Student: Which surface of the target, the Pseudomonadota protein YffB, does this nanobody cover?

The target sequence is MSVTLYGIKNCSTMKKAFDWCEERGIEYAFHDYQKLGVPRERLVLWCQAVGWKTLVNTKGTTYRKLSPEQQEITTQSKAVALMLEYPSLIKRPVVEAEGQLLVGFDPALFASFVK

The starting nanobody is QVQLQESGGGLVQAGGSLRLSCAASGHTSDIKLSGWFRQAPGKEREFVGAILFRRGRTSYADSVKDRFTISRDNAKNTVYLEMNNLKPEDTAVYYCAASDVNDRYYTNPQIYDYWGQGTQVTVSS

The predicted pose of the binder on its target:
């Protein structure tokens, strides 16, 4: 099972995901946006798969600090540009396993997803 | 931040032993794994071995397997590299590294967050 977690390391939700995997002996790779950047091509594919509205975190402080013009996200192209510039706008984690994709960490869904 | 300091390097004759230490200080409670890497003159930095803290699992490069052992002392925040039956080709600067994430790609130096400054090991024939 090849599991990849994408996000920002210093995040309580990410730590919960890491701990959940480790407690169960599930091996994973971590793609840290701050070290490696947001992978543009994958971000576009994620938007195509689940929609940019599912990926963009509009309830956090990063979104609230955007200008009114930036907050007006009406296209995938604009959403991608903002998420590339502000990785904290991407909901965490994004999880890829066996060609499938989950956004966010729900232990019940994650358990059925990675098994 | 975490700071790592290697110690225990030096000059040793072939067939001899050395024990390297990697002492961690600072915000160490989140460290999930530690690795040892080495760089010989004219060569690229290469993986030596790693220890995954949760289960104490260790992994080694083929070139050092059965000669090198990694262990950890939680109370001292220190990871050790015990090197036995040393050979001249083991001559290198040895670096310890640590990550806050238990990443399966631990042979890749890019997954590590913190690095020591290195300690020289020289094995004479």
């Amino acid at each position: 099972m090849s599991v990849t977690l994408y996000g920002i390391k210093n995040c309580s939700t990410m730590k919960k995901a890491f701990d959940w995997c480790e407690e169960r002996g599930i091996e994973y790779a971590f793609h840290d946006y701050q070290k490696l950047g947001v992978p543009r091509e994958r971000l576009v594919l994620w938007c195509q798969a689940v929609g940019w509205k599912t990926l963009v975190n509009t309830k956090g402080t990063t979104y609230r600090k955007l200008s009114p013009e930036q907050q007006e996200i009406t296209t995938q192209s604009k959403a991608v540009a903002l998420m590339l510039e502000y990785p904290s706008l991407i909901k965490r984690p994004v999880v890829e396993a066996e060609g499938q994709l989950l956004v966010g960490f729900d232990p019940a869904l994650f358990a059925s997803f990675v098994k | 931040q975490v700071q790592l300091q290697e110690s225990g390097g030096g000059l040793v004759q072939a067939g001899g032993s050395l024990r390297l230490s990697c002492a961690a200080s600072g915000h160490t409670s989140d460290i999930k794994l530690s690795g040892w890497f080495r760089q010989a003159p004219g060569k690229e930095r290469e993986f030596v071995g790693a220890i995954l803290f949760r289960r104490g699992r260790t992994s080694y490069a083929d070139s050092v397997k059965d000669r090198f052992t990694i262990s950890r002392d939680n109370a001292k925040n220190t990871v050790y590299l015990e090197m036995n039956n040393l050979k001249p080709e083991d001559t290198a600067v040895y670096y310890c590294a640590a990550s806050d994430v238990n990443d399966r790609y631990y042979t890749n130096p890019q997954i590590y967050d913190y690095w020591g400054q290195g300690t020289q090991v020289t094995v004479s024939s």

Tutor: With each chain numbered sequentially, it covers the target's Y28 to F30 stretch and nearby F18, flanked by acidic D19, E22 and E27 and basic K9 and K35. The binder's CDR3 lies along the middle, while CDR1 and CDR2 reach the acids. Nothing here has been made or tested, so structures and outcomes alike are computed.

Student: In the first trial, is it correct that the binder mutation D103Q, in CDR3, outperforms the start?

Tutor: Incorrect; it is predicted to underperform. Glutamine keeps the hydrogen bond to the target's F30 backbone, but its packing shifts from A29 to Y28 and F30. Binder R104 loses its bond to the target's V3 backbone, so the longer side chain may disturb the loop.

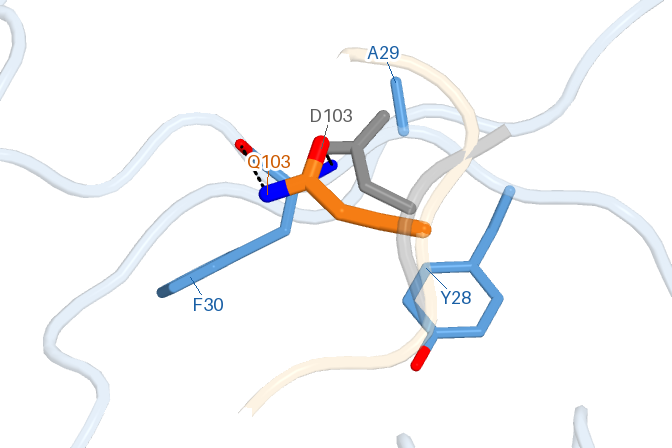
D103Q beside target Y28, A29 and F30, with the old side chain gray, the new one orange and target residues blue. These views use one predicted model apiece and draw its polar contacts as dashes; a bond that most other predictions lack is treated as absent in the text.

Student: Would K32R with R104W bind less well than the running best, still the start?

Tutor: Yes, far less well in the prediction, with no reliable placement. Binder K32, in CDR1, pairs with target D19 and E22, while R104 hydrogen-bonds to S2 and V3 and lies along E27 to A29. Tryptophan may be too bulky, but either mutation could be responsible.

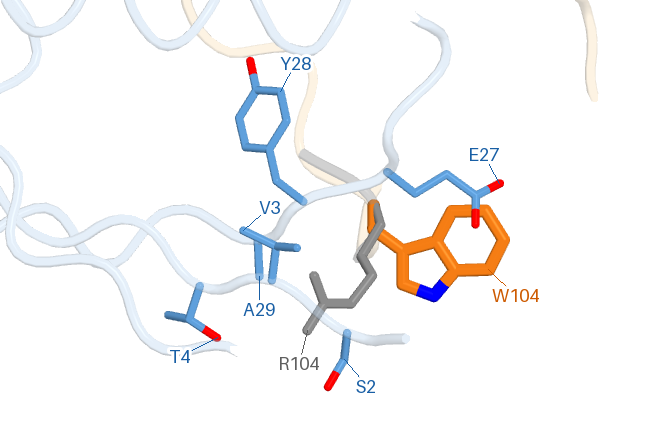
R104W near target S2, V3 and E27 to A29.

Student: True or false: V101K with R104M strengthens binding.

Tutor: False; predicted binding gets much weaker, and the pose becomes uncertain. Binder V101 nestles among target K9, F18, Y28 and F30. Lysine would bring charge into that largely aromatic patch, a plausible cost, though R104 changes too.

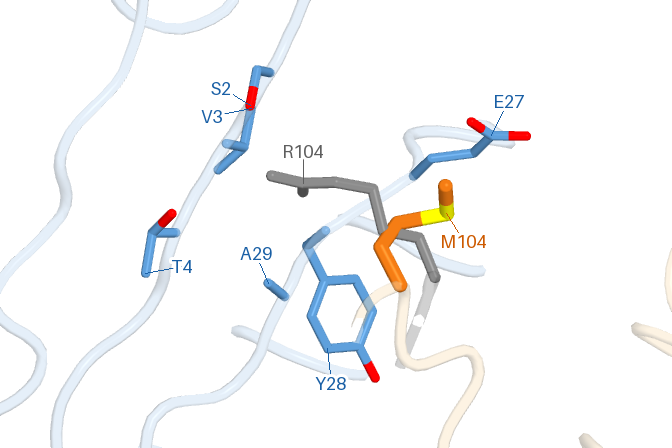
R104M near target S2, V3 and E27 to A29.

Student: Is R55K, in CDR2, going to bind worse?

Tutor: No, about equally in the model. Arginine only grazes target G25 and lysine makes no lasting contact, so the position seems peripheral. The start remains the running best.

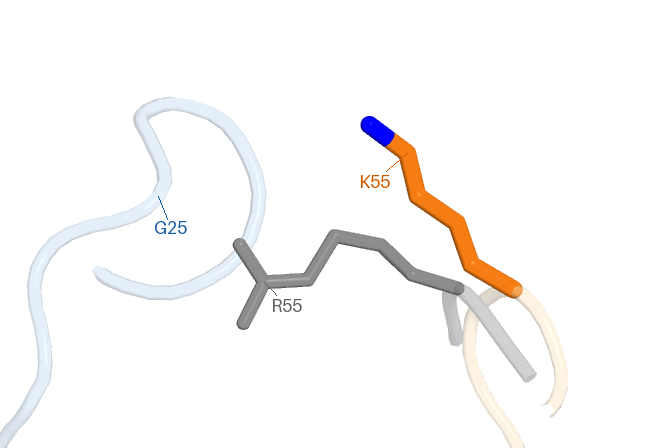
R55K near target G25.

Student: Does R55N with V101Y outperform the running best?

Tutor: No, it is predicted to underperform. Asparagine stays clear of the target, while tyrosine touches the same residues as valine. Binder K32 also ends up near the like-charged target K15. The larger ring may shift the fit, but its effect isn't isolated.

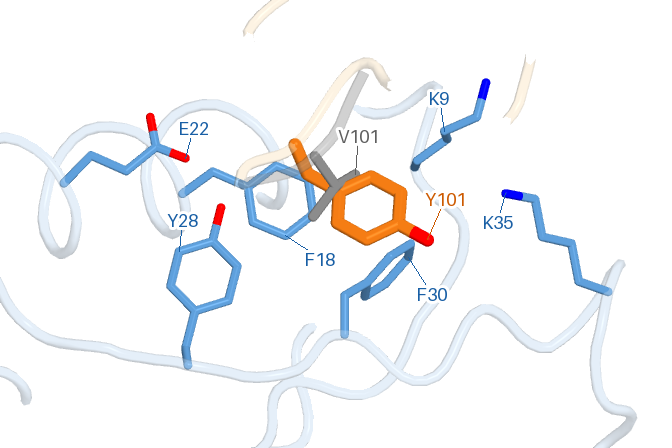
V101Y among target K9, F18, Y28 and F30.

Student: Would R54F with D113S bind less well?

Tutor: Yes, far less well, as modelled, with no dependable pose. Binder R54, in CDR2, hydrogen-bonds to the target's E22 backbone, and D113, in CDR3, forms salt bridges with target K9 and K35. Neither replacement can match those charged surroundings.

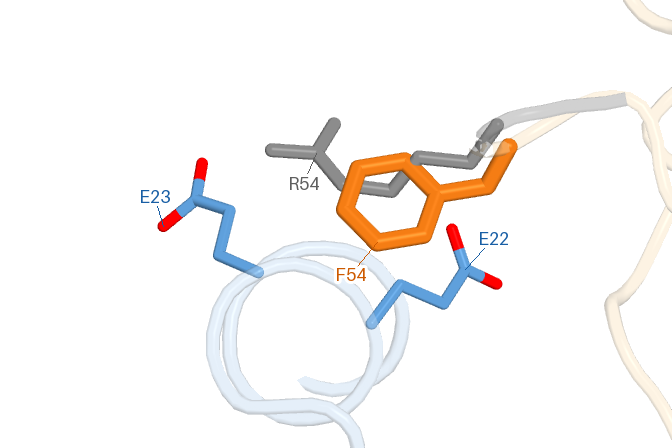
R54F near target E22 and E23, with the variant laid onto the earlier design's pose.

Student: True or false: S99D with R104L, both in CDR3, strengthens binding.

Tutor: True, predicted binding improves greatly, making this the running best. Serine has no stable contact, whereas D99 forms salt bridges with target K9 and K35. Leucine gives up the bonds to target S2 and V3 but keeps the packing along E27 to A29 and the backbone pairing with Y28. The added acid looks useful, though the mutations share the credit.

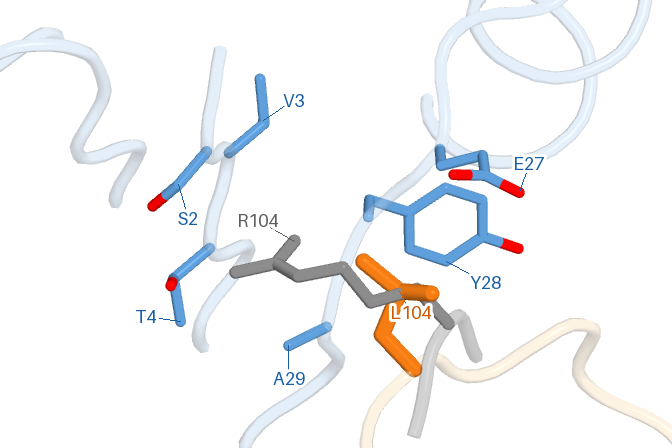
R104L near target S2, V3 and E27 to A29.

Student: Is D103Y going to bind worse than that design?

Tutor: Yes, far worse in the prediction, which finds no convincing pose. Aspartate rests against target F30 and hydrogen-bonds to its backbone. A large ring probably cannot fit that arrangement.

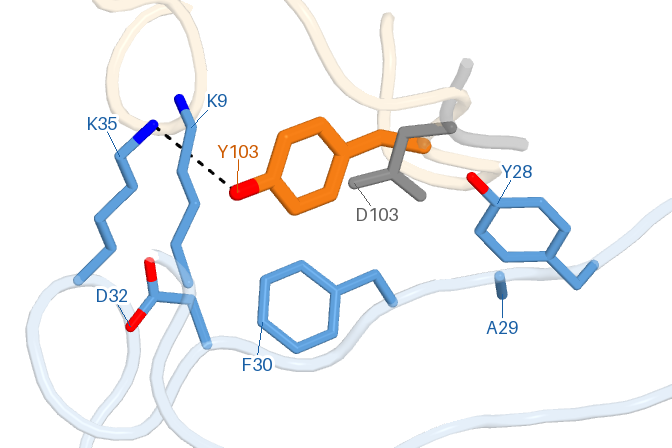
D103Y near target Y28, A29 and F30.

Student: Is it correct that R55Q outperforms the running best?

Tutor: Incorrect; predicted performance is on par. Glutamine trades a faint touch on target G25 for a hydrogen bond to E27, perhaps too exposed to matter. It isn't kept.

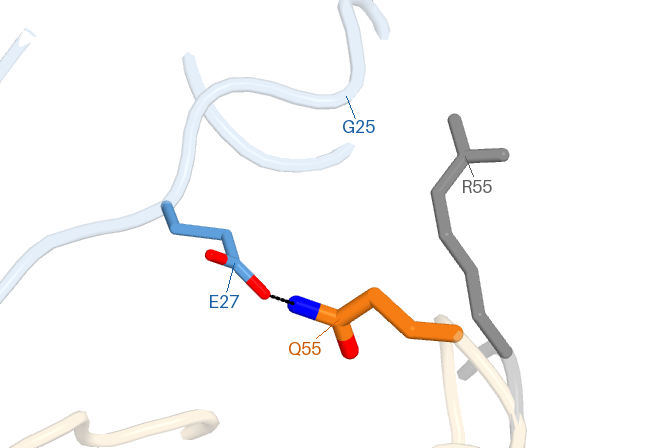
R55Q near target G25 and E27.

Student: Would R54P with D99R bind less well?

Tutor: Yes, less well, by the model. Proline loses the bond to the target's E22 backbone. R99 reaches target D32, but sits beside K9 and K35, where repulsion likely replaces attraction. Binder I111 also loses its backbone bond to K35.

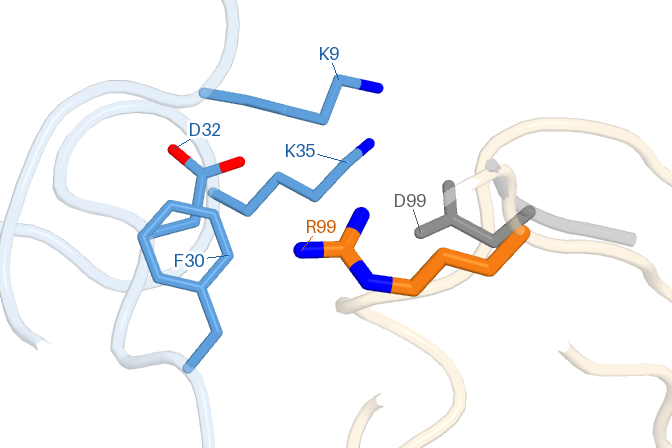
D99R near target K9, D32 and K35.

Student: True or false: L104D with I111V strengthens binding.

Tutor: False; computed binding gets much weaker, without a settled pose. Aspartate replaces leucine's greasy surface with a negative charge beside target E27. Valine could in principle keep the backbone bond to target K35, so L104D is the likelier, though unproven, cause.

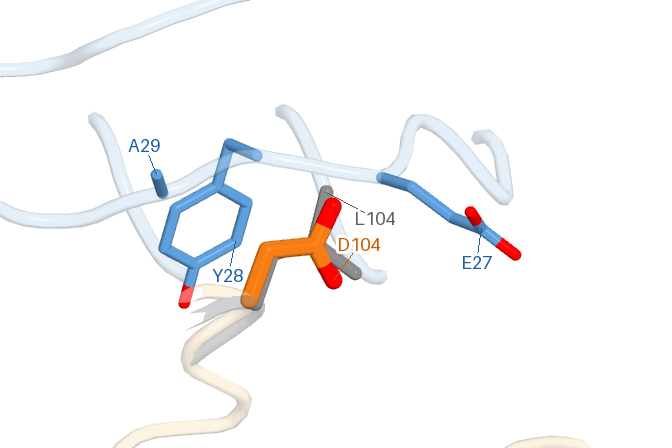
L104D beside target E27, Y28 and A29.

Student: Is D103G with Q110E, also in CDR3, going to bind worse?

Tutor: Yes, far worse, as predicted. Glycine loses the bond and packing at target F30 and merely brushes Y28. Glutamine rests on target L36, whereas glutamate hardly reaches it or K35. Both positions lose their hold.

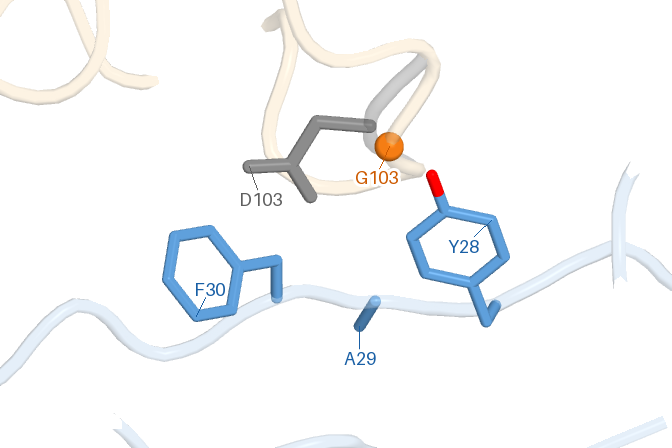
D103G near target Y28, A29 and F30.

Student: Does N102M with Q110R outperform the running best?

Tutor: No, it is predicted to be on par and isn't kept. Methionine leans on target E22 as asparagine does. Arginine stays against target L36 and adds a hydrogen bond to the K35 backbone, without net gain.

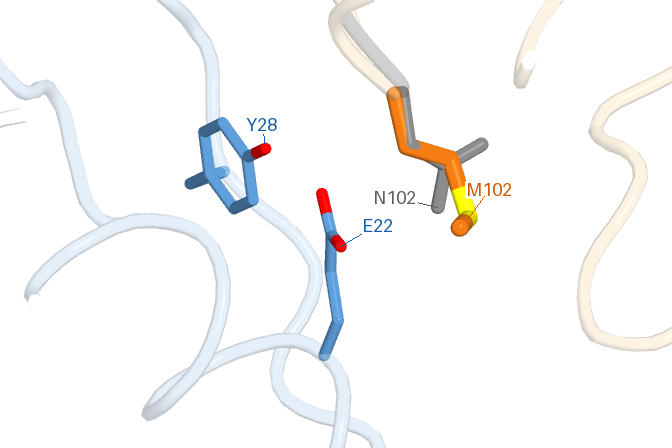
N102M beside target E22 and Y28.

Student: Would N102S bind less well?

Tutor: No, it is expected to bind better and becomes the running best. Serine keeps the contact with target E22, and its backbone hydrogen-bonds to Y28. A smaller side chain may let the loop settle closer.

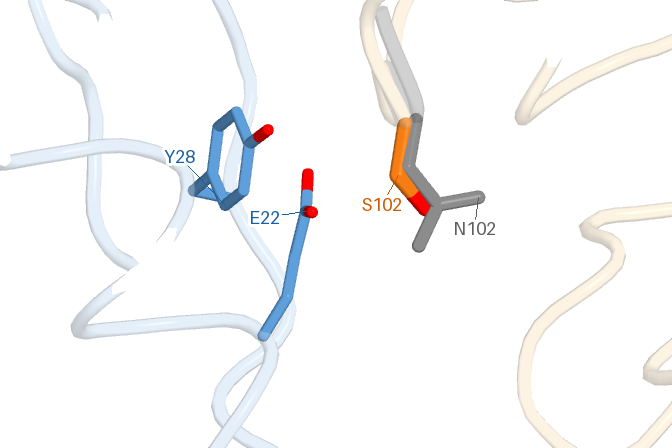
N102S beside target E22 and Y28.

Student: True or false: D103N with Q110K strengthens binding.

Tutor: True, predicted binding improves, and both are carried forward. Asparagine keeps aspartate's shape and its contacts with target F30, without the charge. Lysine lies against target L36, which glutamine only skims in the running best. Either could supply the gain.

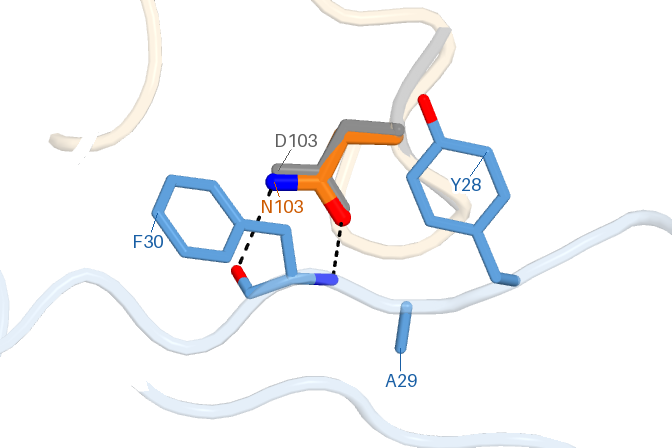
D103N beside target Y28, A29 and F30.

Student: Is V101F with S102Y going to bind worse?

Tutor: Yes, worse in the model. Phenylalanine loses valine's contact with target Y28, and position 102 moves from E22 to E27 and Y28. Binder D99 and D100 lose their salt bridges to target K9, as K32 does to D19, suggesting that the rings displace the binder.

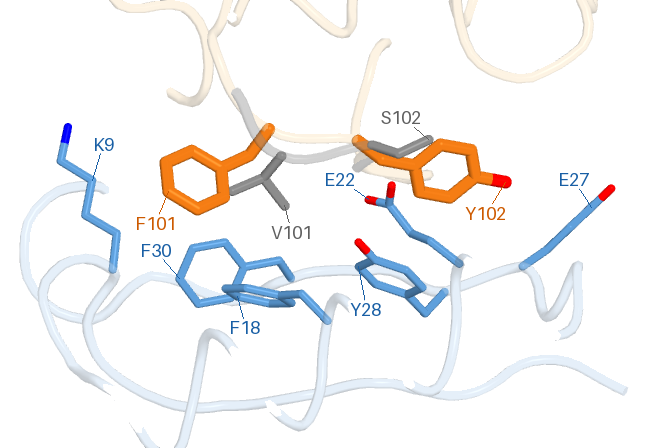
V101F and S102Y among target K9, F18, E22, Y28 and F30.

Student: Is it correct that N103S with L104I outperforms the running best?

Tutor: Incorrect; it is predicted to underperform by a wide margin. Serine still bonds to target F30, and isoleucine still lies along E27 to A29, so the contacts don't explain the drop.

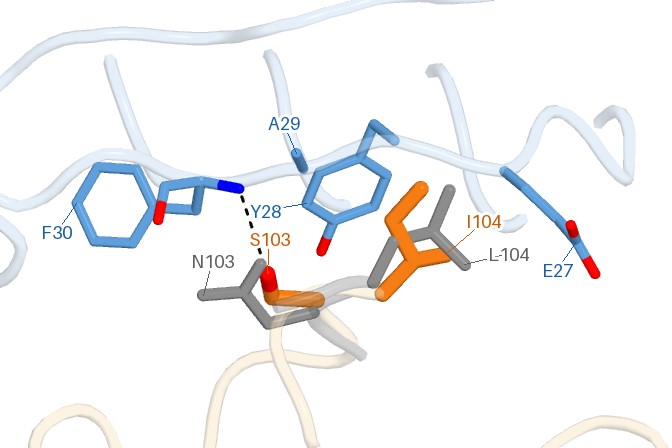
N103S and L104I along target E27 to F30.

Student: Would N103L with L104I bind less well?

Tutor: Yes, far less well, as computed, with no trustworthy pose. Leucine's side chain cannot hydrogen-bond to the target's F30 backbone. Isoleucine, branched nearer the backbone, is shared with the previous trial and may also fit poorly, but never appears alone.

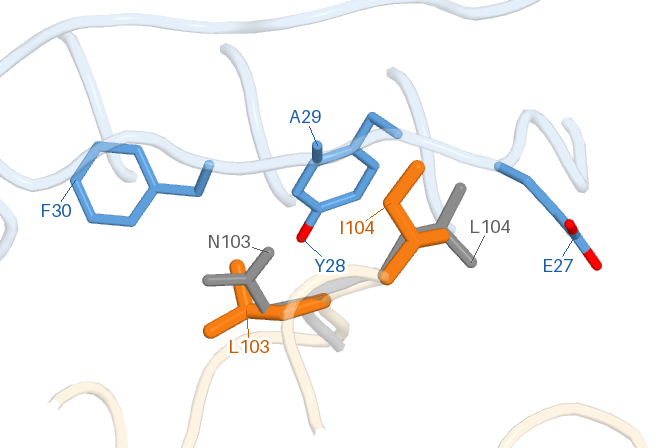
N103L and L104I along target E27 to F30.

Student: True or false: K32H with D99K strengthens binding.

Tutor: False; predicted binding gets much weaker, and no clear pose emerges. Shorter, mostly neutral histidine is a poor substitute for lysine against target D19 and E22, while K99 would face the positive K9 and K35.

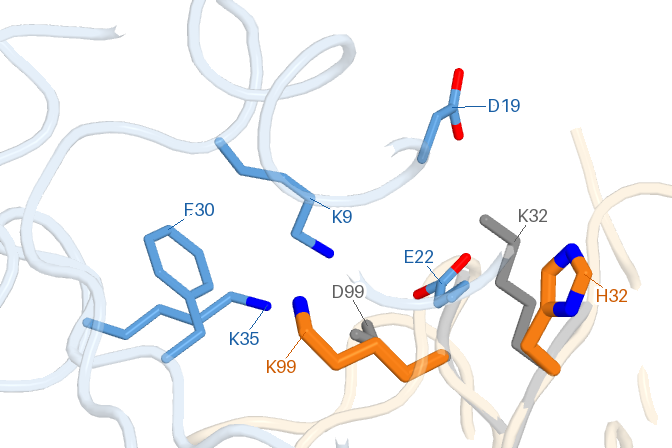
K32H and D99K near target K9, D19, E22 and K35, with the variant laid onto the earlier design's pose.

Student: Which design is best overall?

Tutor: The one carrying S99D, N102S, D103N, R104L and Q110K, predicted to bind far better than the start, with a confidently modelled interface.

Its sequence is QVQLQESGGGLVQAGGSLRLSCAASGHTSDIKLSGWFRQAPGKEREFVGAILFRRGRTSYADSVKDRFTISRDNAKNTVYLEMNNLKPEDTAVYYCAADDVSNLYYTNPKIYDYWGQGTQVTVSS

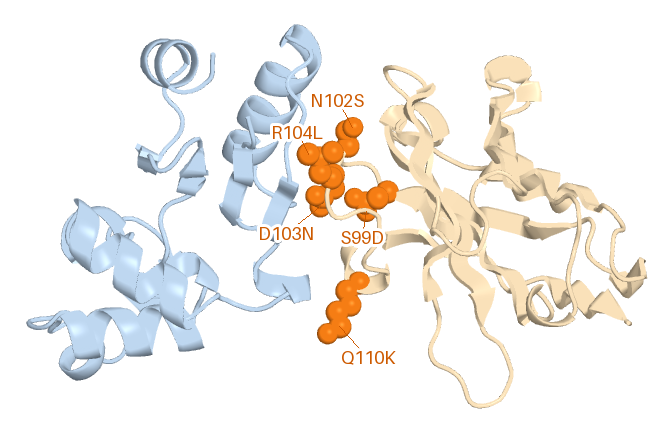
The final complex, with the target pale blue, the binder pale orange and side chains that differ from the start as orange spheres.

Student: What does this target want from a binder?

Tutor: The predictions favor a closely fitted CDR3 between matching charges. In the middle, they favor compact V101 against target F18, Y28 and F30, small S102 beside E22, asparagine or aspartate at 103 bonding to the F30 backbone, and L104 along E27 to A29. Binder Y105, K110 and I111 cover target L36.

On the flanks, they favor acids at binder 99, 100 and 113 facing target K9 and K35, and basic K32, R54 and R57 facing D19, E22 and E27. Position 55 appears tolerant.

They disfavor positive charge at 99 or 101, aromatic rings at 101 to 104, and aspartate or isoleucine at 104. Most of those warnings come from paired mutations, so the clearest single lesson is to keep 103 close to aspartate's size and shape.